Client: The target is an antibiotic biosynthesis monooxygenase from Actinomycetota: MSLVVVAHIRAKEGQEAALEEALSALVLASHDEEGCIAYALHRNVEDPRDFSTVEQWASPEAIGAHFETDHLQAVLARAEELLDGAPDIRTYAAIPVGGEKGAL

The starting binder is a nanobody, numbered sequentially along its chain: QVQLQESGGGLVQAGGSLRLSCAASGSKLSHLTMGWYRQAPGKQRELVAVIFYGLTEYADSVKGRFTISRDNAKNTVYLQMDSLRPEDTAVYYCNAEDLVYGNPHYWGQGTQVTVSS

This is the structural model for those sequences.
């Protein structure tokens, strides 16, 4: 059963470009993880400090493995430099409604 | 599934220090957001401190006096409480939010801190 993770990540003022660069590298590396089905990065249209990821993982074990990767740990090691507070990270199971348009 | 065990509470004079420990089992700290909450008699439980990797956040009433930290090798989170005041008297609870398994919160049974004048 696949899981969806939504993260909201806020850059420190002045760190927006650096955070985007770090998150972009994280996304590319995460695509290589066996359990990663999708990993997409977004920027809030009105607030350049506010980013989100929408991710899909094969299992909770895949999410756990993701937390142990060098590429995620490298970003987390820079959290005090880049982030304004802890990210809001939430995990969901799909409620399938409406066929293809209700699916990720 | 995550179990939390607090220790280090006790009676201390105003101006003194205590260090609380919270040992986690059933998950790694790398998968958890950890925190300390407190509840004084007749009051609602309130956030004291939270830690996520190198990021910390504190209630205004404890900033500069309390420090949250973690030791991944021991799977343990600490609350160093300095310059204690009678108003800090409360039961202190450790909290873990599991980021891998749908964000459930787990609580310890609490440890009493009593600060005498």
């Amino acid at each position: 059963m696949s899981l969806v993770v939504v993260a909201h990540i806020r850059a420190k003022e002045g760190q927006e470009a650096a955070l985007e660069e770090a998150l972009s590298a994280l996304v590319l590396a995460s695509h290589d993880e066996e359990g990663c089905i999708a990993y997409a990065l977004h920027r809030n249209v009105e607030d350049p400090r506010d980013f989100s990821t929408v991710e899909q993982w094969a299992s909770p074990e895949a999410i756990g493995a993701h937390f142990e990767t060098d590429h995620l740990q490298a970003v987390l090691a820079r959290a005090e430099e880049l982030l304004d507070g802890a990210p809001d990270i939430r995990t969901y199971a799909a409620i399938p409604v409406g066929g293809e348009k209700g699916a990720l | 599934q995550v179990q939390l065990q607090e220790s280090g509470g006790g009676l201390v004079q105003a101006g003194g220090s205590l260090r609380l420990s919270c040992a986690a089992s059933g998950s790694k700290l790398s998968h958890l957001t950890m925190g300390w909450y407190r509840q004084a008699p007749g009051k609602q439980r309130e956030l004291v401190a939270v830690i996520f990797y190198g990021l910390t956040e504190y209630a205004d009433s404890v900033k500069g006096r309390f420090t949250i930290s973690r030791d991944n090798a021991k799977n343990t989170v600490y609350l160093q409480m300095d310059s204690l005041r009678p108003e800090d008297t409360a039961v202190y609870y450790c909290n873990a939010e599991d980021l891998v398994y749908g964000n459930p919160h787990y609580w310890g049974q609490g440890t009493q801190v009593t600060v005498s004048s």

Consultant: All structures and binding effects here are computational predictions, with no experimental measurements behind them.

Client: The first step is E97→D + N103→Y in the binder's CDR3. E97 has no steady contact, while N103 hydrogen-bonds to the backbone of target I89 and T91 and rests against R90. Is binding preserved?

Consultant: No, it's predicted to be reduced. Neither new residue holds a contact, and binder H31 and V100 lose some of theirs. A small amide suits the exposed backbone of a strand, and tyrosine probably can't reproduce that geometry.

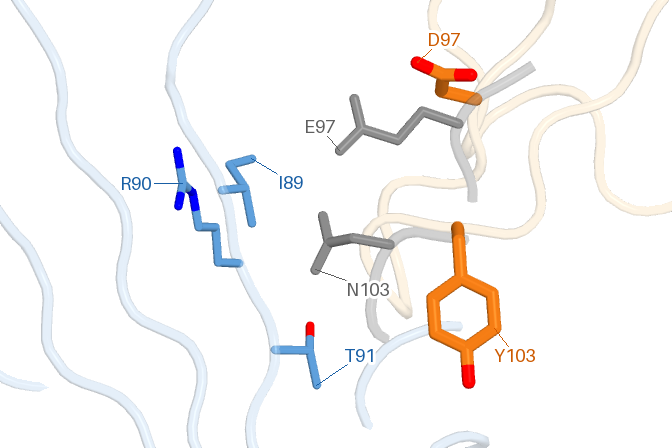
N103→Y + E97→D by target I89, R90 and T91, with old side chains gray, new ones orange and target residues blue. These views use one predicted model apiece and draw its polar contacts as dashes; only those that persist from model to model count as bonds in the text.

Client: Back on the starting binder, take K28→W in CDR1 + G54→P in CDR2. The old residues only graze target E68 and E80, respectively. How does it compare?

Consultant: It's predicted to bind far worse, with no reliable placement on the target. Such faint contacts don't explain that, though tryptophan's bulk or proline's constraint on the loop might.

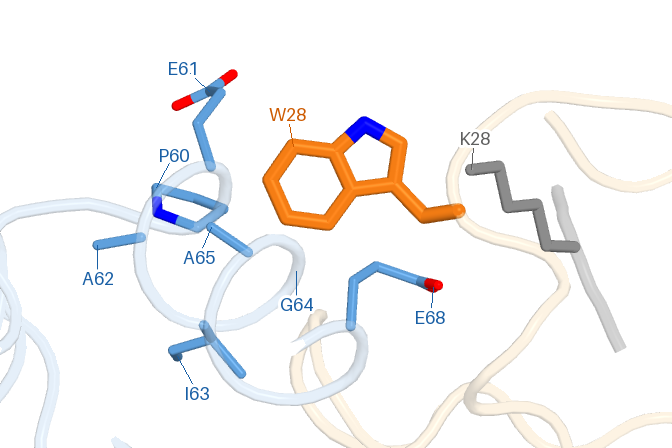
K28→W laid onto the earlier design's pose, near target P60 through A65 and E68.

Client: Next is H31→L + Y53→S + L55→N + N103→T. Binder H31 engages target G64, F67 and E68, Y53 meets Q73 and L76, L55 lies against A79, L83, G85 and A86, and N103 holds the strand. Gain, loss or no change?

Consultant: A large predicted loss, without a credible bound structure. Hydrogen-bonding and nonpolar groups change across all three loops, so no single swap can be blamed.

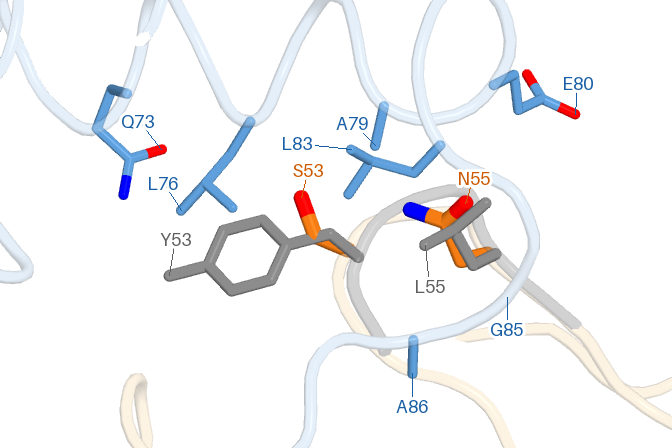
L55→N + Y53→S laid onto the earlier design's pose, near target Q73, L76, A79, L83 and A86.

Client: Does Y101→K + N103→R bind less well? Binder Y101 sits against target P60, and N103 bonds to the strand's backbone.

Consultant: Yes, much less well in the prediction. Neither new side chain finds a lasting contact, and binder H31 leaves target F67. Long, flexible cations seem poor substitutes for a ring and a compact amide, and target R90 may repel the arginine.

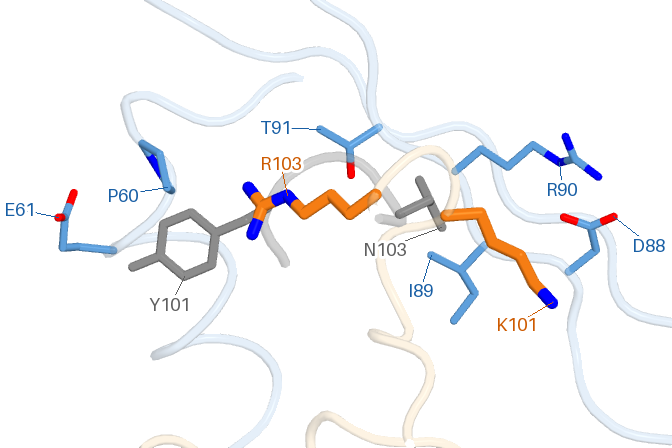
N103→R + Y101→K near target P60, E61, I89, R90 and T91.

Client: Evaluate the effect of S30→I + G54→R on affinity. Binder S30 hydrogen-bonds to target E68, and G54 skims E80.

Consultant: Predicted affinity increases, and this becomes the working design. I30 leans on E68, and R54 forms a salt bridge with E80. Binder K28 also pairs with E68, and F52 reaches target I89. Matching positive charges to these acids plausibly helps, though the swaps share the credit.

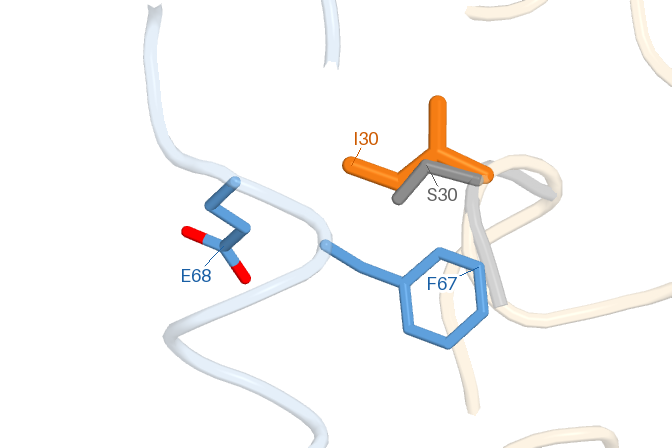
S30→I beside target F67 and E68.

Client: On that design, take T33→V + L55→V + L99→I + V100→P. Binder T33 has no steady contact, L55 touches target A79, E80, L83 and A86, L99 touches F67, and V100 covers P60, I63, G64 and F67. Is binding preserved?

Consultant: Preserved and improved, by prediction, so all four swaps carry forward. I99 spans target F67 and I89, with a backbone hydrogen bond to T91, and P100 covers P60, I63 and F67. V55 keeps only A86, and V33 stays out of contact. Binder Y53 gains a bond to the F67 backbone and Y101 one to E61, while F52 and R54 shed contacts. Branched isoleucine and rigid proline may steady CDR3 against this nonpolar patch.

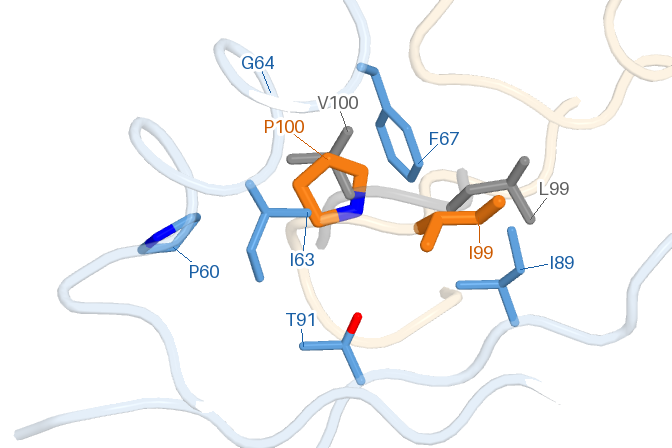
V100→P + L99→I near target P60, I63, F67, I89 and T91.

Client: Now I30→S + Y53→S + I99→L + P100→V. Binder I30 touches target E68, Y53 meets F67, Q73 and L76, and I99 and P100 flank F67. How does it compare with the working design?

Consultant: It's expected to bind far worse, and no dependable pose emerges. Three swaps restore starting residues that allowed a pose before. That casts suspicion on losing the Y53 ring, without isolating it.

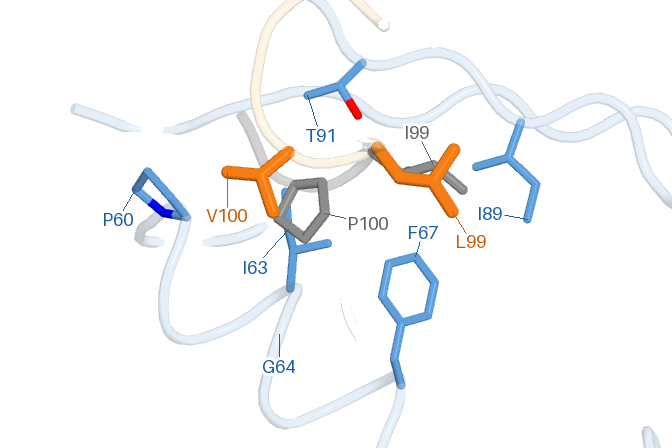
P100→V + I99→L near target P60, I63, F67, I89 and T91.

Client: Gain, loss or no change from I30→N + P100→L + Y101→K + N103→I? Binder I30 rests on target E68, P100 on the F67 patch, Y101 on P60 and E61, and N103 on the strand.

Consultant: A large computed loss, with no trustworthy pose. Isoleucine's side chain can't hydrogen-bond as asparagine's does, and the neighboring rings are gone too, so CDR3 probably loses its hold.

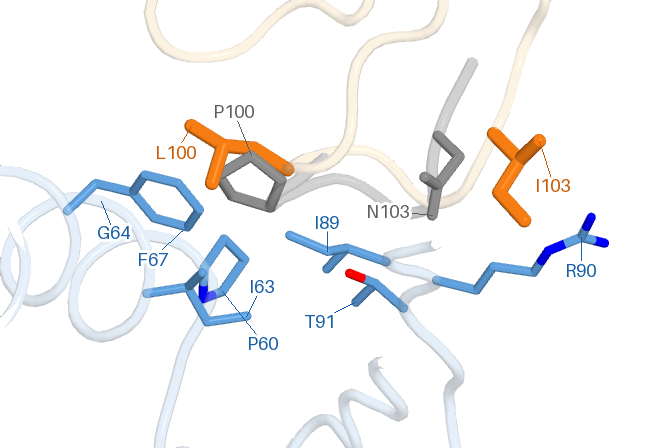
P100→L + N103→I near target P60, I63, F67, I89, R90 and T91.

Client: Does E97→Q + N103→S bind less well? Binder E97 now brushes target I89 and R90, while N103 bonds to both I89 and T91.

Consultant: Yes, far less well in the model. Q97 has no stable contact, and S103 keeps the I89 bond but misses T91. Binder H31, Y53 and P100 lose contacts, though others appear elsewhere. Serine seems unable to bridge the strand as an amide does, and removing a negative charge near R90 may add to the cost.

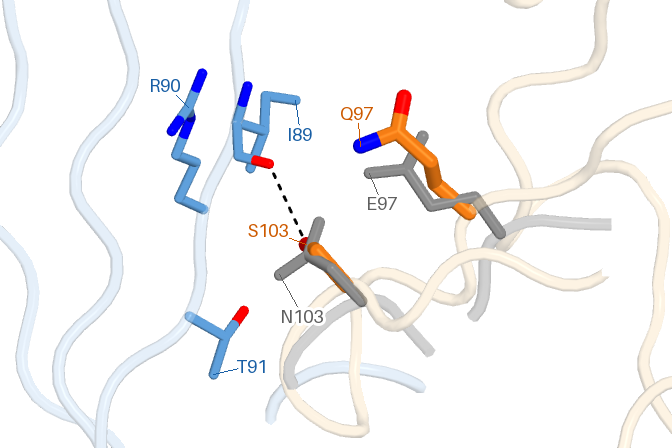
N103→S + E97→Q by target I89, R90 and T91.

Client: Evaluate K28→I + I30→L + F52→Y + R54→L. Binder K28 salt-bridges to target E68, which I30 also touches. F52 lies against P87 and I89, and R54 only grazes A77 and E80.

Consultant: Predicted affinity falls sharply, and the binder can't be placed with confidence. Losing the salt bridge could matter, as could adding a hydroxyl at a nonpolar contact.

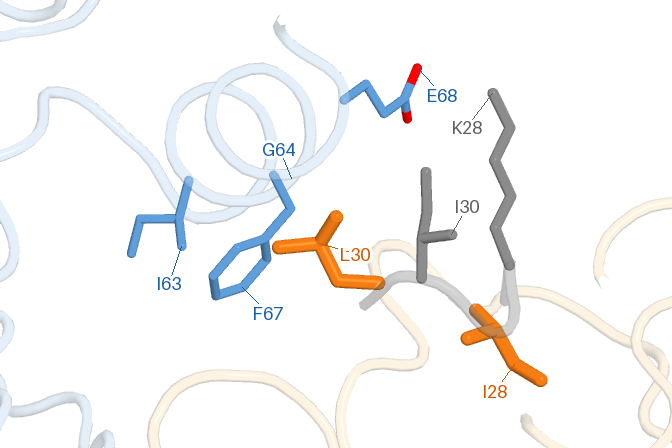
I30→L + K28→I laid onto the earlier design's pose, near target I63, G64, F67 and E68.

Client: Is binding preserved with I30→Q + R54→V? Binder I30 rests against target E68, and R54 is at the fringe of A77 and E80.

Consultant: It's preserved and improved in the prediction, giving a new working design. Q30 only brushes target F67 and E68, and V54 skims L76, A77 and A79. Binder F52 gains contact with F67 as H31 gives it up. The contacts don't clearly explain the gain, but the arginine is evidently dispensable by now.

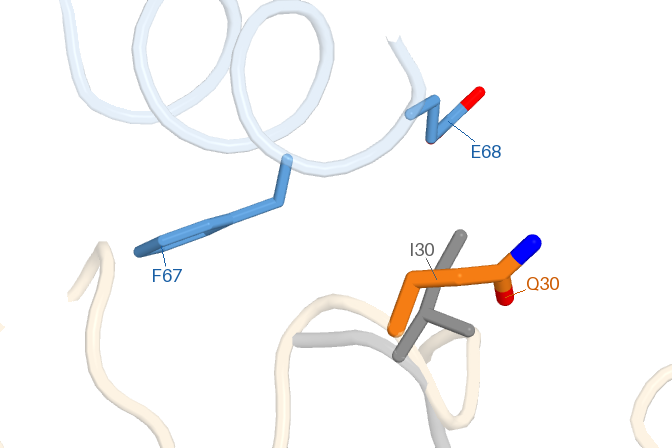
I30→Q beside target F67 and E68.

Client: Next comes Q30→S + Y53→S + P100→V + Y101→R. Binder Q30 makes only light contact, Y53 bonds to the target's F67 backbone and lies along Q73 and L76, P100 covers the F67 patch, and Y101 meets P60 and E61. How does it compare?

Consultant: It's modelled as binding far worse, despite new polar contacts: S30 bonds to target E68, S53 to Q73, and R101 salt-bridges to E61. V100 touches what proline did. However, S53 misses the F67 backbone and R101 leaves P60, so the new bonds may not make up for the lost rings.

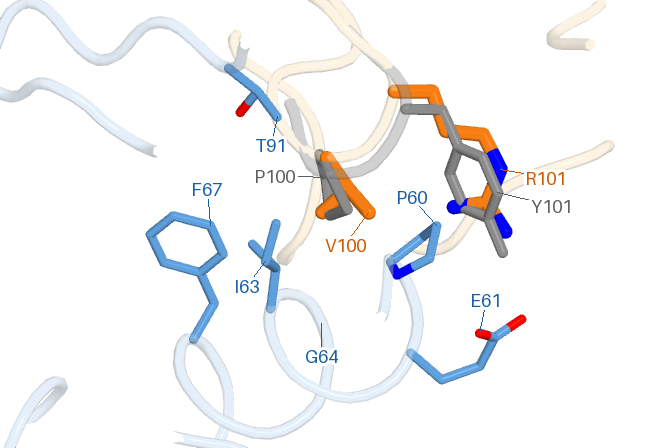
P100→V + Y101→R near target P60, E61, I63 and F67.

Client: Take Y53→W + E97→L + P100→A + Y101→R. Binder Y53 lies by target F67, Q73 and L76, E97 grazes the strand, and P100 and Y101 share P60. Gain, loss or no change?

Consultant: A large predicted loss, with no convincing pose. Tryptophan may fit poorly in tyrosine's place, but CDR3 also gives up both rings at P60, so the cause is unresolved.

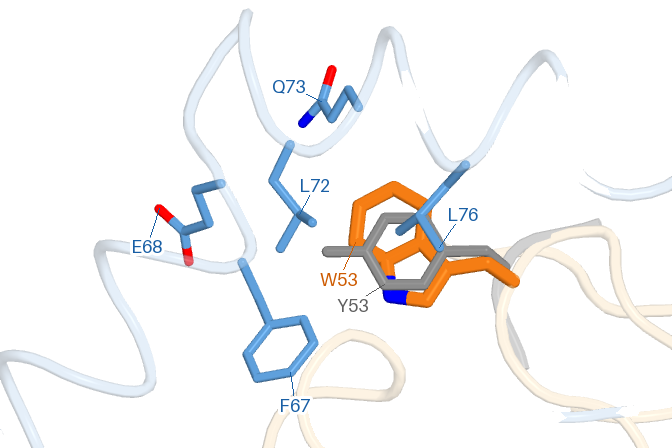
Y53→W near target F67, E68, L72, Q73 and L76.

Client: Does I99→P + N103→L bind less well? Binder I99 touches target F67 and I89, and both old residues hydrogen-bond to T91.

Consultant: Yes, much less well by prediction, and no reliable complex emerges. Proline lacks a backbone NH and leucine lacks a side-chain amide, so both could disrupt pairing with the strand.

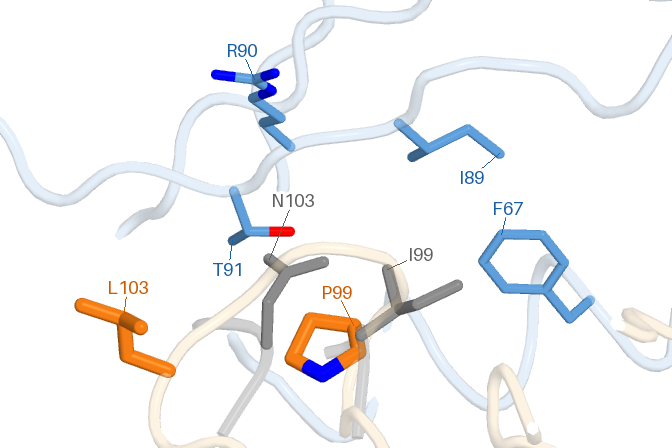
I99→P + N103→L near target F67, I89, R90 and T91.

Client: Evaluate K28→R + F52→M. Binder K28 pairs with target E68, and F52 sits against F67 and I89.

Consultant: Computed affinity decreases. R28 keeps the charge but has no lasting contact, while M52 touches P87 and I89 and misses F67. Binder H31 and Y53 also lose their bonds to the target's backbone. Similar charge and greasiness apparently don't guarantee the same fit.

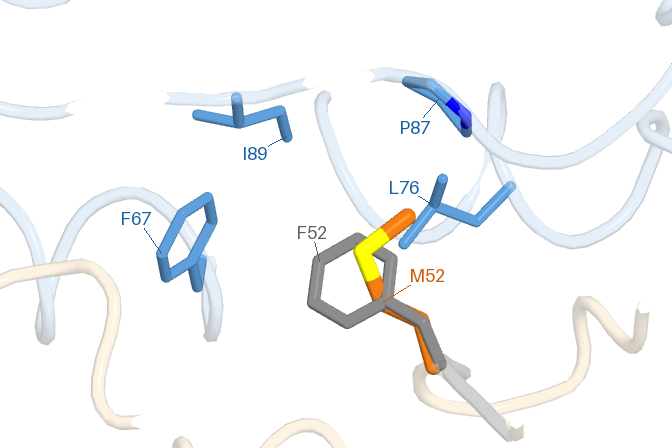
F52→M near target F67, L76, P87 and I89.

Client: Is binding preserved with Y53→W + I99→A? Binder Y53 meets target F67, Q73 and L76, and I99 bridges F67 and I89.

Consultant: No, it's predicted to be greatly reduced, with no dependable pose. Alanine is probably too short to fill the space between F67 and I89, and tryptophan lacks tyrosine's hydroxyl.

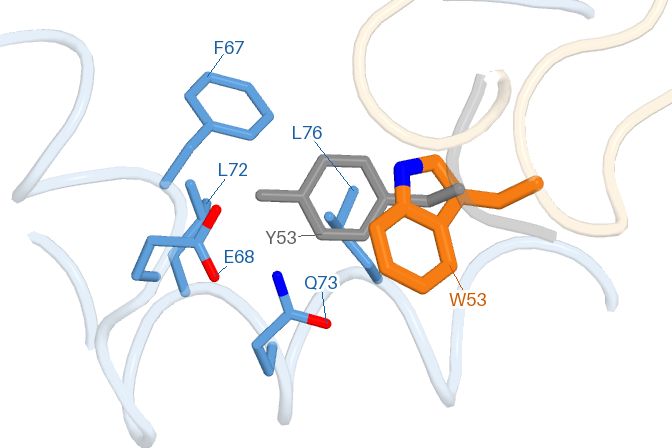
Y53→W beside target F67, E68, L72, Q73 and L76.

Client: Consider Q30→I + Y53→F + V54→A + P100→V. Binder Q30 and V54 touch the target only lightly, Y53 bonds to its F67 backbone, and P100 covers P60, I63 and F67. How does it compare?

Consultant: It's predicted to bind far worse. I30 rests on target E68 and A54 grazes L76. F53 lies against F67, Q73 and L76 without the hydrogen bond, and V100 misses F67. Binder H31, I99 and Y101 lose contacts too. The hydroxyl and the proline may both help seat the loops.

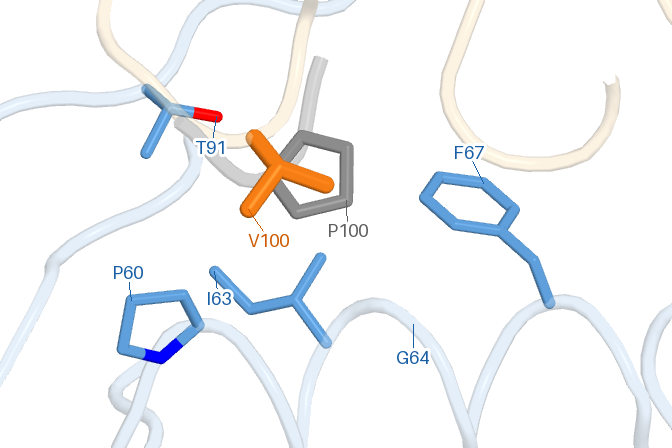
P100→V near target P60, I63, G64, F67 and T91.

Client: Which design comes out best?

Consultant: The one carrying S30→Q + T33→V + G54→V + L55→V + L99→I + V100→P. It's predicted to bind far better than the start, with a confidently modelled interface: QVQLQESGGGLVQAGGSLRLSCAASGSKLQHLVMGWYRQAPGKQRELVAVIFYVVTEYADSVKGRFTISRDNAKNTVYLQMDSLRPEDTAVYYCNAEDIPYGNPHYWGQGTQVTVSS

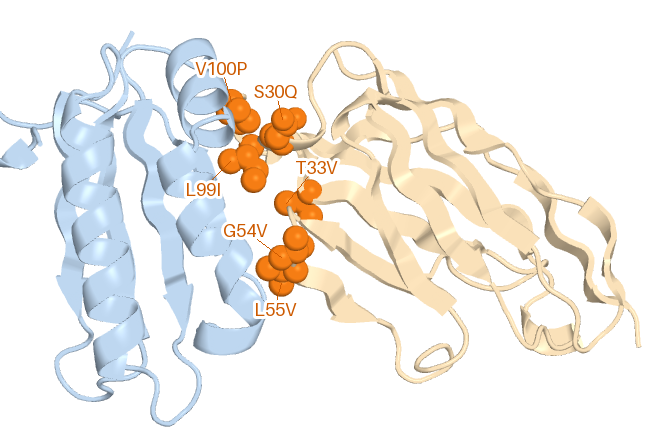
The whole final complex, with the target pale blue, the binder pale orange and side chains that differ from the start as orange spheres.

Client: What does this target want from a binder?

Consultant: The predictions favor nonpolar side chains around target F67 and I89, ringed by well-placed hydrogen bonds. On the binder, that means aromatic F52, branched I99 and rigid P100. Small, polar N103 bonds to the strand at target I89 and T91. Binder Y53 and Y101 each offer a ring and a hydroxyl, the former by target F67, Q73 and L76, the latter by P60 and E61. Binder K28 and H31 supply a charge and a hydrogen bond to target E68, while V55 and E57 meet A86 at the edge. Binder positions 30 and 54 seem more flexible in their needs, with glutamine and valine in the best design.

The predictions disfavor replacing N103 or Y53, putting a cation at 101, shrinking I99 or giving up P100. Every step changes several residues together, so these are recurring patterns, and no single swap's effect is isolated.